Side-chain swaps in a nanobody against an NADPH-dependent oxidoreductase

The target, an NADPH-dependent oxidoreductase from Pseudomonadota: MPAAQAASNDVVRNLLGHRSVRAYLPRAVPDEVLVAAIAAAQSASTSSNLQAWSVVTVTDPLRKARLAALAGKQRHVEEAPLFLAWVLDLSRLRRAGESKREATDGLDYLESFVVGAVDTTLAAQNAAVAFESFGLGLVFIGGMRNRPEAVARELGLPQSSMVLFGMCVGYPDPDQLPAIKPRLPQAVVLHREQYNVAAERGAVDTYDRCVFDYLRERGDAGGTWTDVAVERVRGPEALSGRDRLRDALSGLAFKLL

The starting nanobody, numbered sequentially along its chain: QVQLQESGGGSVQAGGSLKLSCAASGRTLGIYVMGWFRQAPGQDREFVATISRSGSTYYADSVKGRFTISRDNAKNTGYLQMNSLKPEDTAVYYCAALVVDFDDDDRVTTYWGQGTQVTVSS

Co-folded model of the target and the binder:
């Protein structure tokens, strides 16, 4: 049964209503909504104010089709009225150092890549909340990492930048609305004072049952979270080419020292 | 892109046994769950059993202890051993395969067979 009643407000209700929307009406996303979402992205926390991200918007159908092919033929990338490429971007910091004739060797370290990845993700999630607050639907696209060099070329990215993930945005097709997915019980993810592995015993089994029923109610054959998650991480075959991501990043001037 | 072909259906008397088979062909590399559902006339399709690639099994309460699901991953074939059959087990039995396409945004799709009739007479 549900846990004790949680605090709620309009922001929390908006966040809890998230679902990954992959089917859209042809209606364009208004530019003022895009501008507001980007302002929300720019208001996200950023390590040492580095702002190590950029975003490229794509509405051109031919470019969306090429990006969709690079992401594993994902039709919603082609069909969405708006596609956002969220860029892990160390290049601007490199240029800032060059303009001051100062070294930026710190950008060659794994730490800077982690900072860029976190900054990009926090910015994108703020934009997502903003889009959803305007009644838009969206889905994140990890397939941008399948062939990141080709994606970078398609979008004209400078060295020391890469598309970390994409985002498809549009007005949801009401005839194809997804349900809200069940999540792990809070006791599995929220630990008090110290990590407690024992708290997940039984709770994961309960969640697996919940996911199994959820999938069956949607017309699928069923399956548990545990079975699907393990298959996703079993080996390089499930990584869609991302098993070579370190080499691809080297080709984009990320040394990851 | 996955085709499923059931076999092994037929008529038996109550208490008897049948073994259903489901052969998968086409793009079978992404099949992570195989399962069986059934539908009696005028009723909704009912879950019977599923088995994961790793061998984890799940059964409807109505068949637990009487039915055993198994699979041969090398042959891309699933099986349902049905023992102690009852007249209420009479239905068309459908094979299902749940495919996760890691190249298509981890899209989950269920493919269905055409069904095979099982009739249990009293």
């Amino acid at each position: 049964m549900p846990a004790a009643q949680a605090a709620s407000n309009d922001v929390v209700r908006n966040l809890l209503g998230h679902r990954s929307v992959r089917a859209y009406l042809p209606r364009a996303v208004p530019d003022e909504v895009l501008v507001a979402a980007i302002a929300a992205a720019q208001s996200a926390s950023t390590s040492s104010n580095l702002q190590a991200w950029s975003v490229v918007t794509v509405t051109d159908p031919l470019r969306k089709a090429r990006l969709a092919a690079l992401a594993g033929k994902q039709r919603h990338v082609e069909e969405a009225p708006l596609f956002l490429a969220w860029v892990l971007d160390l290049s601007r910091l490199r240029r800032a150092g060059e303009s001051k004739r100062e070294a930026t060797d710190g950008l060659d370290y794994l730490e800077s890549f982690v900072v860029g990845a976190v900054d990009t993700t926090l910015a994108a999630q703020n934009a997502a909340v903003a889009f959803e607050s305007f009644g838009l639907g969206l889905v994140f696209i990890g397939g941008m990492r399948n062939r990141p060099e080709a994606v970078a070329r398609e979008l004209g990215l400078p060295q020391s930048s890469m598309v970390l993930f994409g985002m498809c945005v549009g007005y949801p097709d009401p005839d194809q609305l997804p349900a809200i997915k069940p999540r792990l019980p809070q006791a599995v993810v929220l630990h008090r004072e110290q990590y407690n592995v024992a708290a997940e015993r039984g709770a994961v089994d309960t969640y697996d049952r919940c996911v199994f029923d959820y999938l069956r109610e949607r017309g699928d054959a069923g399956g548990t979270w545990t079975d699907v998650a393990v298959e996703r991480v079993r080996g390089p075959e499930a990584l869609s080419g991302r098993d070579r991501l370190r080499d691809a990043l080297s080709g984009l001037a990320f040394k990851l020292l | 892109q996955v085709q499923l072909q059931e076999s092994g259906g037929g008529s038996v008397q109550a208490g008897g046994s049948l073994k259903l088979s489901c052969a998968a062909s086409g793009r079978t590399l992404g099949i992570y769950v195989m399962g069986w559902f059934r539908q009696a006339p005028g009723q909704d399709r009912e879950f019977v059993a599923t088995i994961s690639r790793s061998g984890s099994t799940y059964y409807a309460d109505s068949v637990k202890g009487r039915f055993t699901i198994s699979r041969d991953n090398a042959k891309n074939t699933g099986y349902l051993q049905m023992n102690s059959l009852k007249p209420e087990d009479t239905a068309v039995y459908y094979c299902a395969a749940l495919v996760v396409d890691f190249d298509d945004d981890d899209r989950v799709t269920t493919y269905w067979g055409q069904g095979t009739q099982v009739t249990v007479s009293s």

Every structure and outcome here is computed, and none comes from a measurement.

1. Under L29S+Y32F+D101N, predicted binding to the target is better. The binder's Y32, in CDR1, rests only against target E231, while F32 also reaches D227 and V228 on the same helix. Binder positions 29 and 101 make no lasting contact before or after, and S52, R53 and T110 each give one up. Broader packing at 32 is a plausible cause, though this candidate cannot separate the swaps. It becomes the parent.

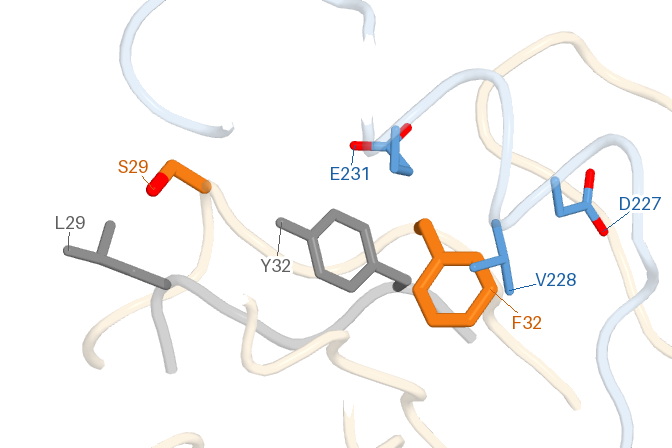
Y32F and L29S near target D227, V228 and E231, with old side chains gray, new ones orange and target residues blue. Each close-up shows one of several predicted models, with close polar atoms joined by dashes; only those that persist from model to model count as bonds in the text.

2. Think of R53L+D103H+D106T as a large downgrade to predicted binding. In the parent, CDR2's R53 forms a salt bridge with target E231, while in CDR3, D103 hydrogen-bonds to target S240 and D106 pairs with target R232. The swaps remove all those charges, and the candidate has no reliable docked position. Lost charge pairing may explain that, but no single swap can be blamed.

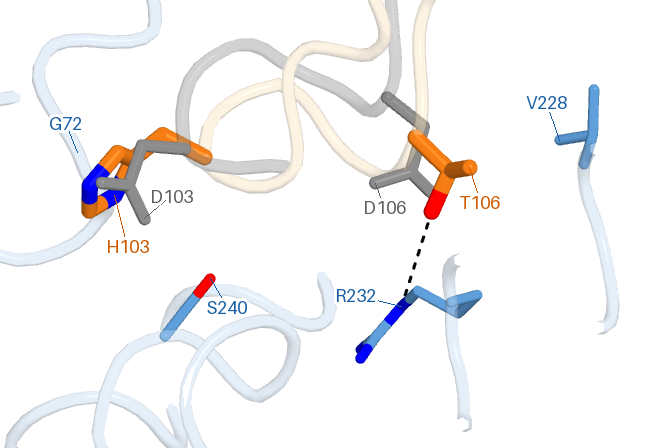
D103H and D106T with target G72, V228, R232 and S240.

3. Against the parent, the T50M+F102W+T110W candidate loses heavily on predicted affinity. The binder's T50 (CDR2) normally touches target F212, its F102 (CDR3) lies on E231, R232 and A238, and its T110 (CDR3) meets A221. Each replacement is bulkier, so crowding is a reasonable guess, but the modelled complex is too uncertain to show where.

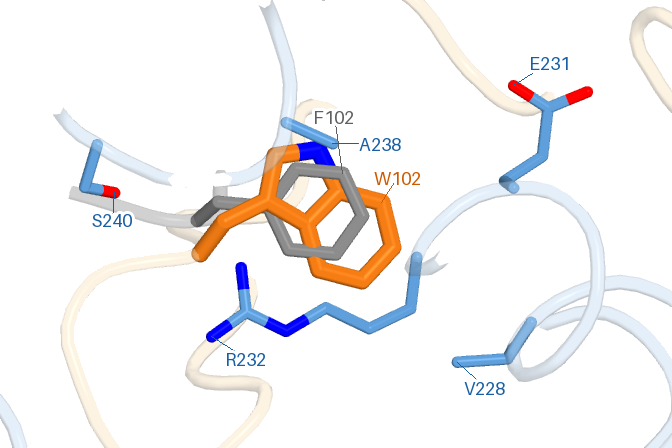
F102W with target V228, E231, R232, A238 and S240.

4. With T50W+Y58Q+L98T, the binder's predicted affinity falls. W50 keeps target F212 and extends to G223, T224 and D227. However, Q58 in CDR2 only grazes T224, where the tyrosine sat firmly, and T98 in CDR3 loosens the leucine's hold on target A221 and G222. Framework F47 also leaves target R216. These losses may outweigh the added contact, so tryptophan's own effect remains unknown.

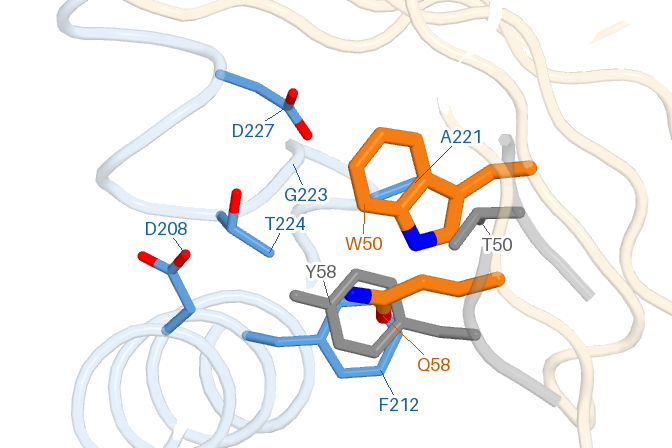
T50W and Y58Q with target F212, G223, T224 and D227.

5. Compared with the parent, the binder carrying Y58D shows a predicted loss of affinity. Its tyrosine ring had covered target T224, and the aspartate trades that for a salt bridge with target R209. An ion pair has to pay for shedding water, and this one apparently returns less than the ring's packing does.

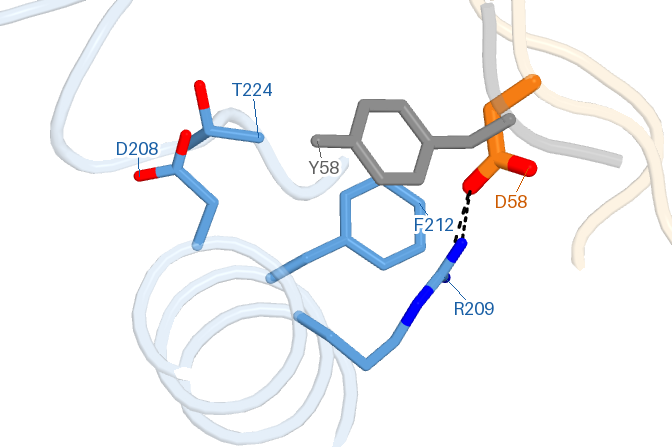
Y58D with target D208, R209, F212 and T224.

6. If F102L goes ahead, the parent is expected to remain the better binder. Leucine keeps target R232 and A238 and adds a backbone hydrogen bond to S240, but no longer reaches E231. Binder D105 loses its packing on target R22, and binder R107 comes near that like charge, although T110 regains target D220. Hydrophobicity alone seems insufficient at 102 without the ring's broad face.

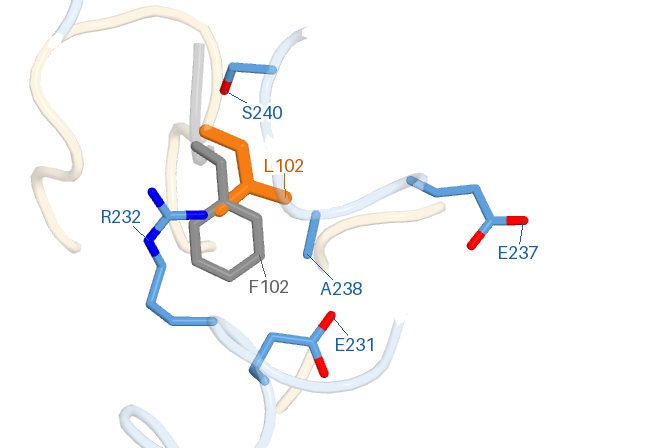
F102L with target E231, R232, A238 and S240.

7. Under S52K+D105R+D106E, predicted binding is far worse, and no convincing complex emerges. In the parent, CDR2's small S52 just brushes target D227, CDR3's D105 lies against target H76 and pairs with R22, and D106 pairs with target R232. D105R would set one arginine against another, the most obvious hazard. Still, the longer side chains at 52 and 106 could also contribute.

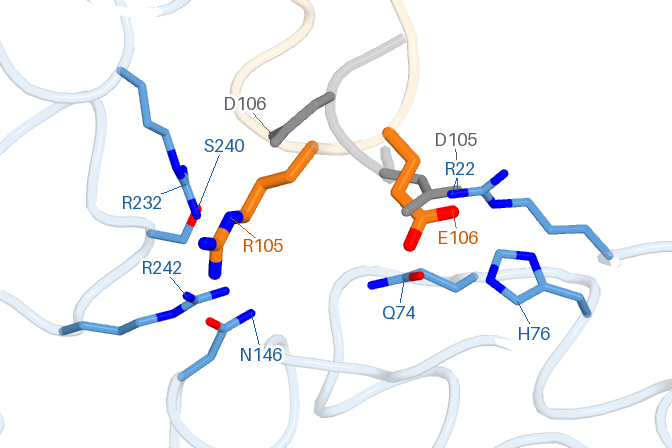
D105R and D106E, laid onto the parent's pose, with target R22, H76 and R232.

8. Think of V33A as an upgrade to predicted binding. This CDR1 valine has only a glancing contact with target D227, and alanine has no persistent one. The gains are elsewhere: binder F32 now reaches target G223 and binder D106 settles against R232, while D103 loses its hydrogen bond to S240. Trimming the side chain may let its neighbors sit closer. This candidate becomes the parent.

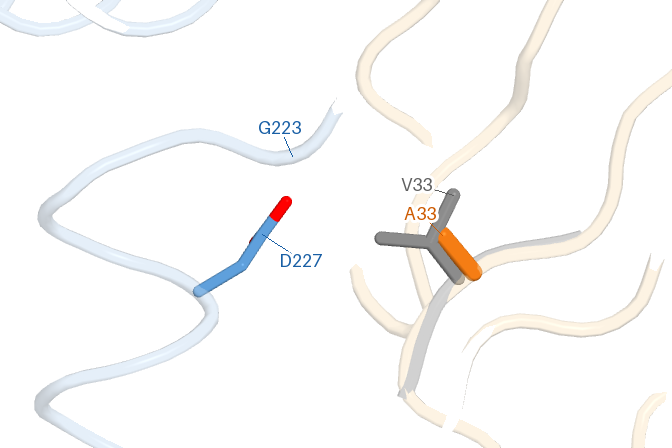
V33A with target G223 and D227.

9. Against the new parent, the F32Y candidate loses on predicted affinity. The restored tyrosine still lies along target D227, V228 and E231 but misses G223, and binder D103 recovering its bond to S240 does not compensate. The hydroxyl gains no hydrogen bond to the target, so it probably adds bulk and polarity for no return. This supports a role for Y32F in the first candidate.

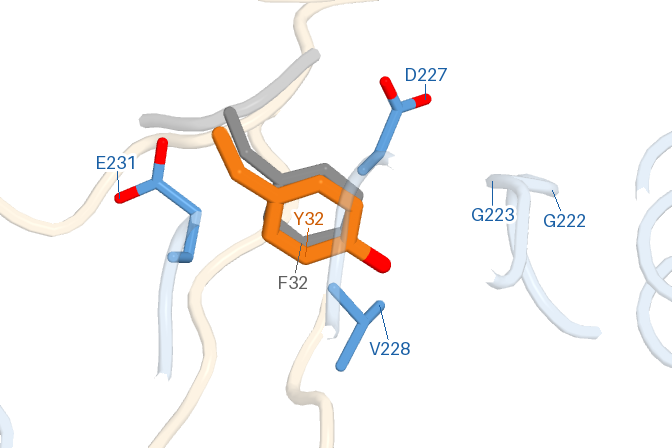
F32Y with target G223, D227, V228 and E231.

10. With F32Y+S56Y+R107G, predicted affinity drops. The binder shifts on the target, and Y32 keeps G223, D227 and V228 but leaves E231. Y56 in CDR2 finds target T224, which the serine did not. G107 in CDR3 replaces a faint contact with target R22 with a backbone hydrogen bond to R232. Other contacts form, but binder R53, F102 and D105 lose packing on R234, R232 and R22, respectively. F32Y is unfavorable alone, so the other swaps cannot be judged.

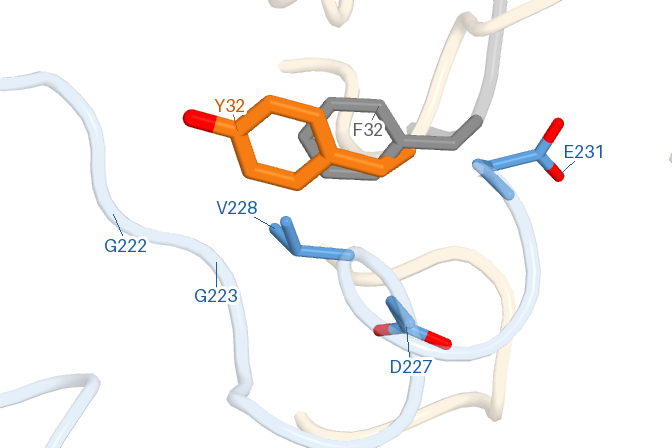
F32Y with target G222, G223, D227, V228 and E231.

11. Compared with the parent, the binder carrying F102Y shows a predicted loss of affinity. Tyrosine retains the packing on target E231, R232 and A238 and adds hydrogen bonding to E231's side chain and backbone. At target R22, binder D105 loses packing and R107 gains it. The contacts do not clearly explain the loss, though burying a hydroxyl or pressing arginines together could be costly.

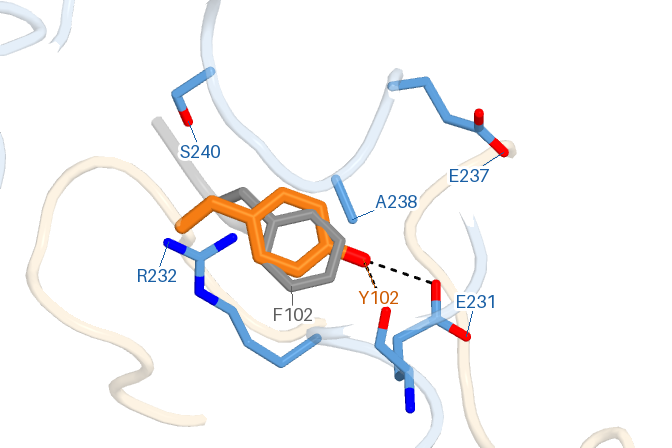
F102Y with target E231, R232, A238 and S240.

12. If Y58D goes ahead, this time alongside A33, the parent is expected to stay the stronger binder. Y58 now spans target R209, F212 and T224, and aspartate again offers just the salt bridge to R209. Binder T110 gains a hydrogen bond to target A221's backbone, while D105 slips off H76. The same result in both backgrounds suggests that the ring matters.

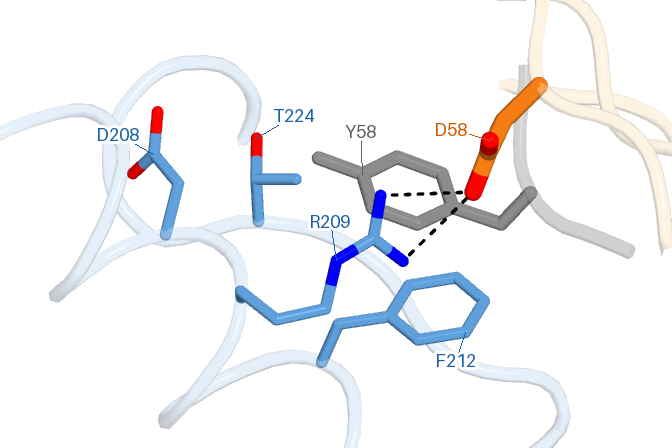
Y58D with target D208, R209, F212 and T224.

13. Under T50Y, predicted binding is far better. The binder's threonine reaches only target F212. Tyrosine keeps that contact, lies against G222 and G223 in the target's loop, and hydrogen-bonds to D227. Glycines leave their backbone open to a flat ring, and the carboxylate gives the hydroxyl a partner, so both parts of the side chain appear useful. This candidate becomes the parent.

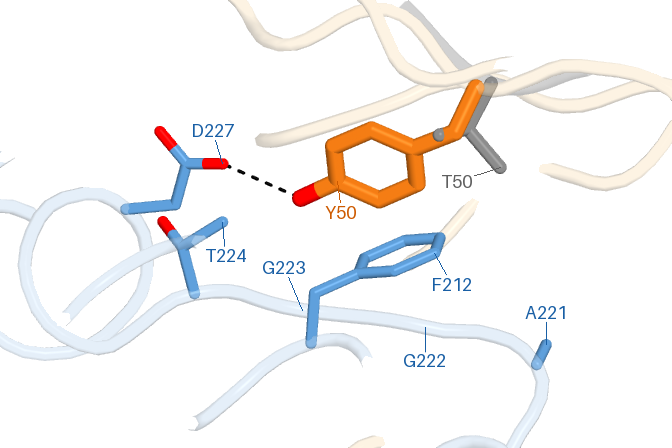
T50Y with target F212, G222, G223 and D227.

14. Think of S52L as a large downgrade to predicted binding. Leucine presses on target D227, which the binder's serine scarcely reaches. Meanwhile, binder Y50 loses G222 and G223, and binder F32 loses V228. The likely reading is that extra bulk props the surfaces apart, while putting a nonpolar group beside a carboxylate.

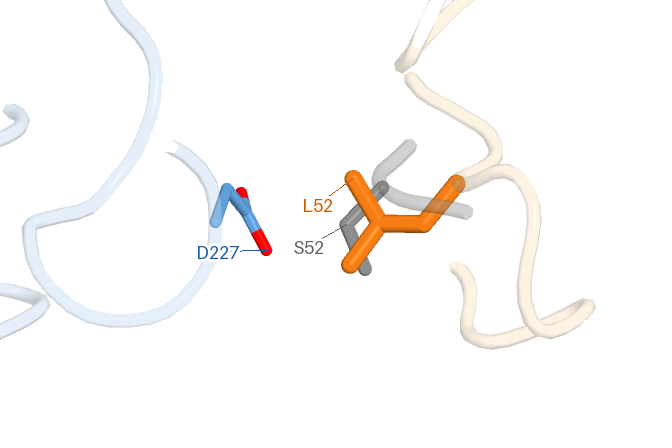
S52L with target D227.

15. Against the parent, the Y58E candidate loses on predicted affinity. The binder gives up the ring's contacts with target R209, F212 and T224, and glutamate finds no stable partner, not even R209. A longer acid evidently cannot replace the packing either, and nearby target D205 and D208 may make negative charge less welcome.

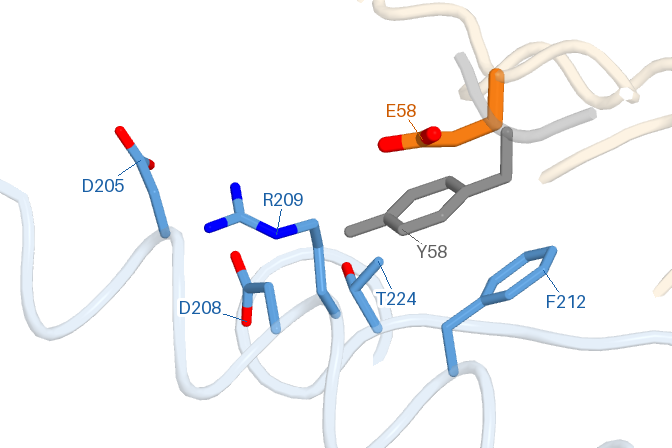
Y58E with target D205, D208, R209, F212 and T224.

16. With G30Y+F102N+D103T, the binder's predicted affinity falls. Position 30 in CDR1 merely exchanges a marginal contact with target E231 for one with E237. N102 makes a backbone hydrogen bond to target S240 but gives up the packing on E231, R232 and A238. T103 loses aspartate's bond to S240 and only skims G72, Q74 and R232, while binder V100 gains R232. Losing the ring at 102 fits the earlier F102L result, but is not isolated here.

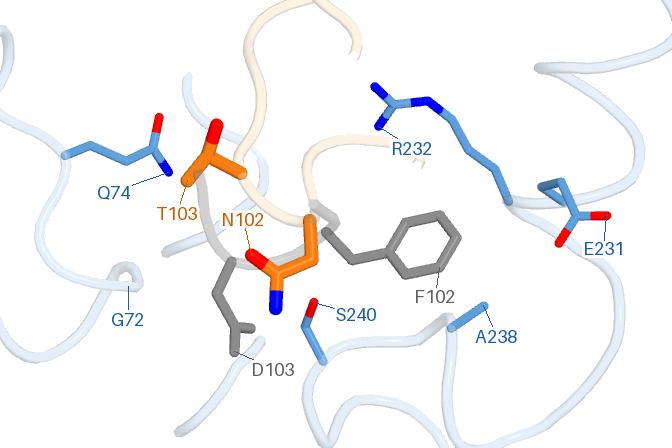
F102N and D103T with target E231, R232, A238 and S240.

The best design is candidate 13, which carries L29S+Y32F+V33A+T50Y+D101N and is predicted to bind far better than the starting nanobody.

Its sequence: QVQLQESGGGSVQAGGSLKLSCAASGRTSGIFAMGWFRQAPGQDREFVAYISRSGSTYYADSVKGRFTISRDNAKNTGYLQMNSLKPEDTAVYYCAALVVNFDDDDRVTTYWGQGTQVTVSS

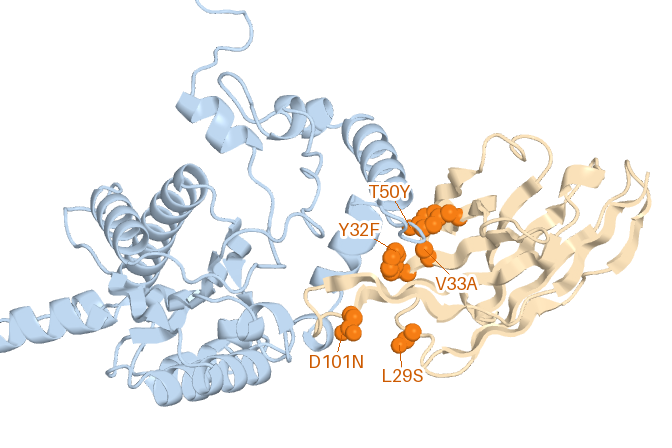
The whole final complex, with the target pale blue, the binder pale orange and side chains that differ from the start as orange spheres.

The predictions favor aromatic rings spread over the target's F212 helix, its A221–T224 loop and the helix that follows. Binder position 50 does best with tyrosine, which both packs and hydrogen-bonds to target D227. Position 58 prefers tyrosine to either acid. Positions 32 and 102 prefer phenylalanine to tyrosine, and leucine also falls short at 102. Beside the rings, small side chains are favored: alanine at 33 and serine at 52.

The best model also keeps salt bridges from binder R53 to target E231, D105 to R22 and D106 to R232, along with D103's hydrogen bond to S240. Binder L98, T110 and framework F37 and W112 surround target A221, while F47 covers F212 and R216. None of these is swapped alone, so keeping them is a cautious choice, and the separate value of S29 and N101 is unknown. The predictions argue against adding bulk at 52, stripping or reversing the paired charges together, and trading a well-packed ring for a salt bridge.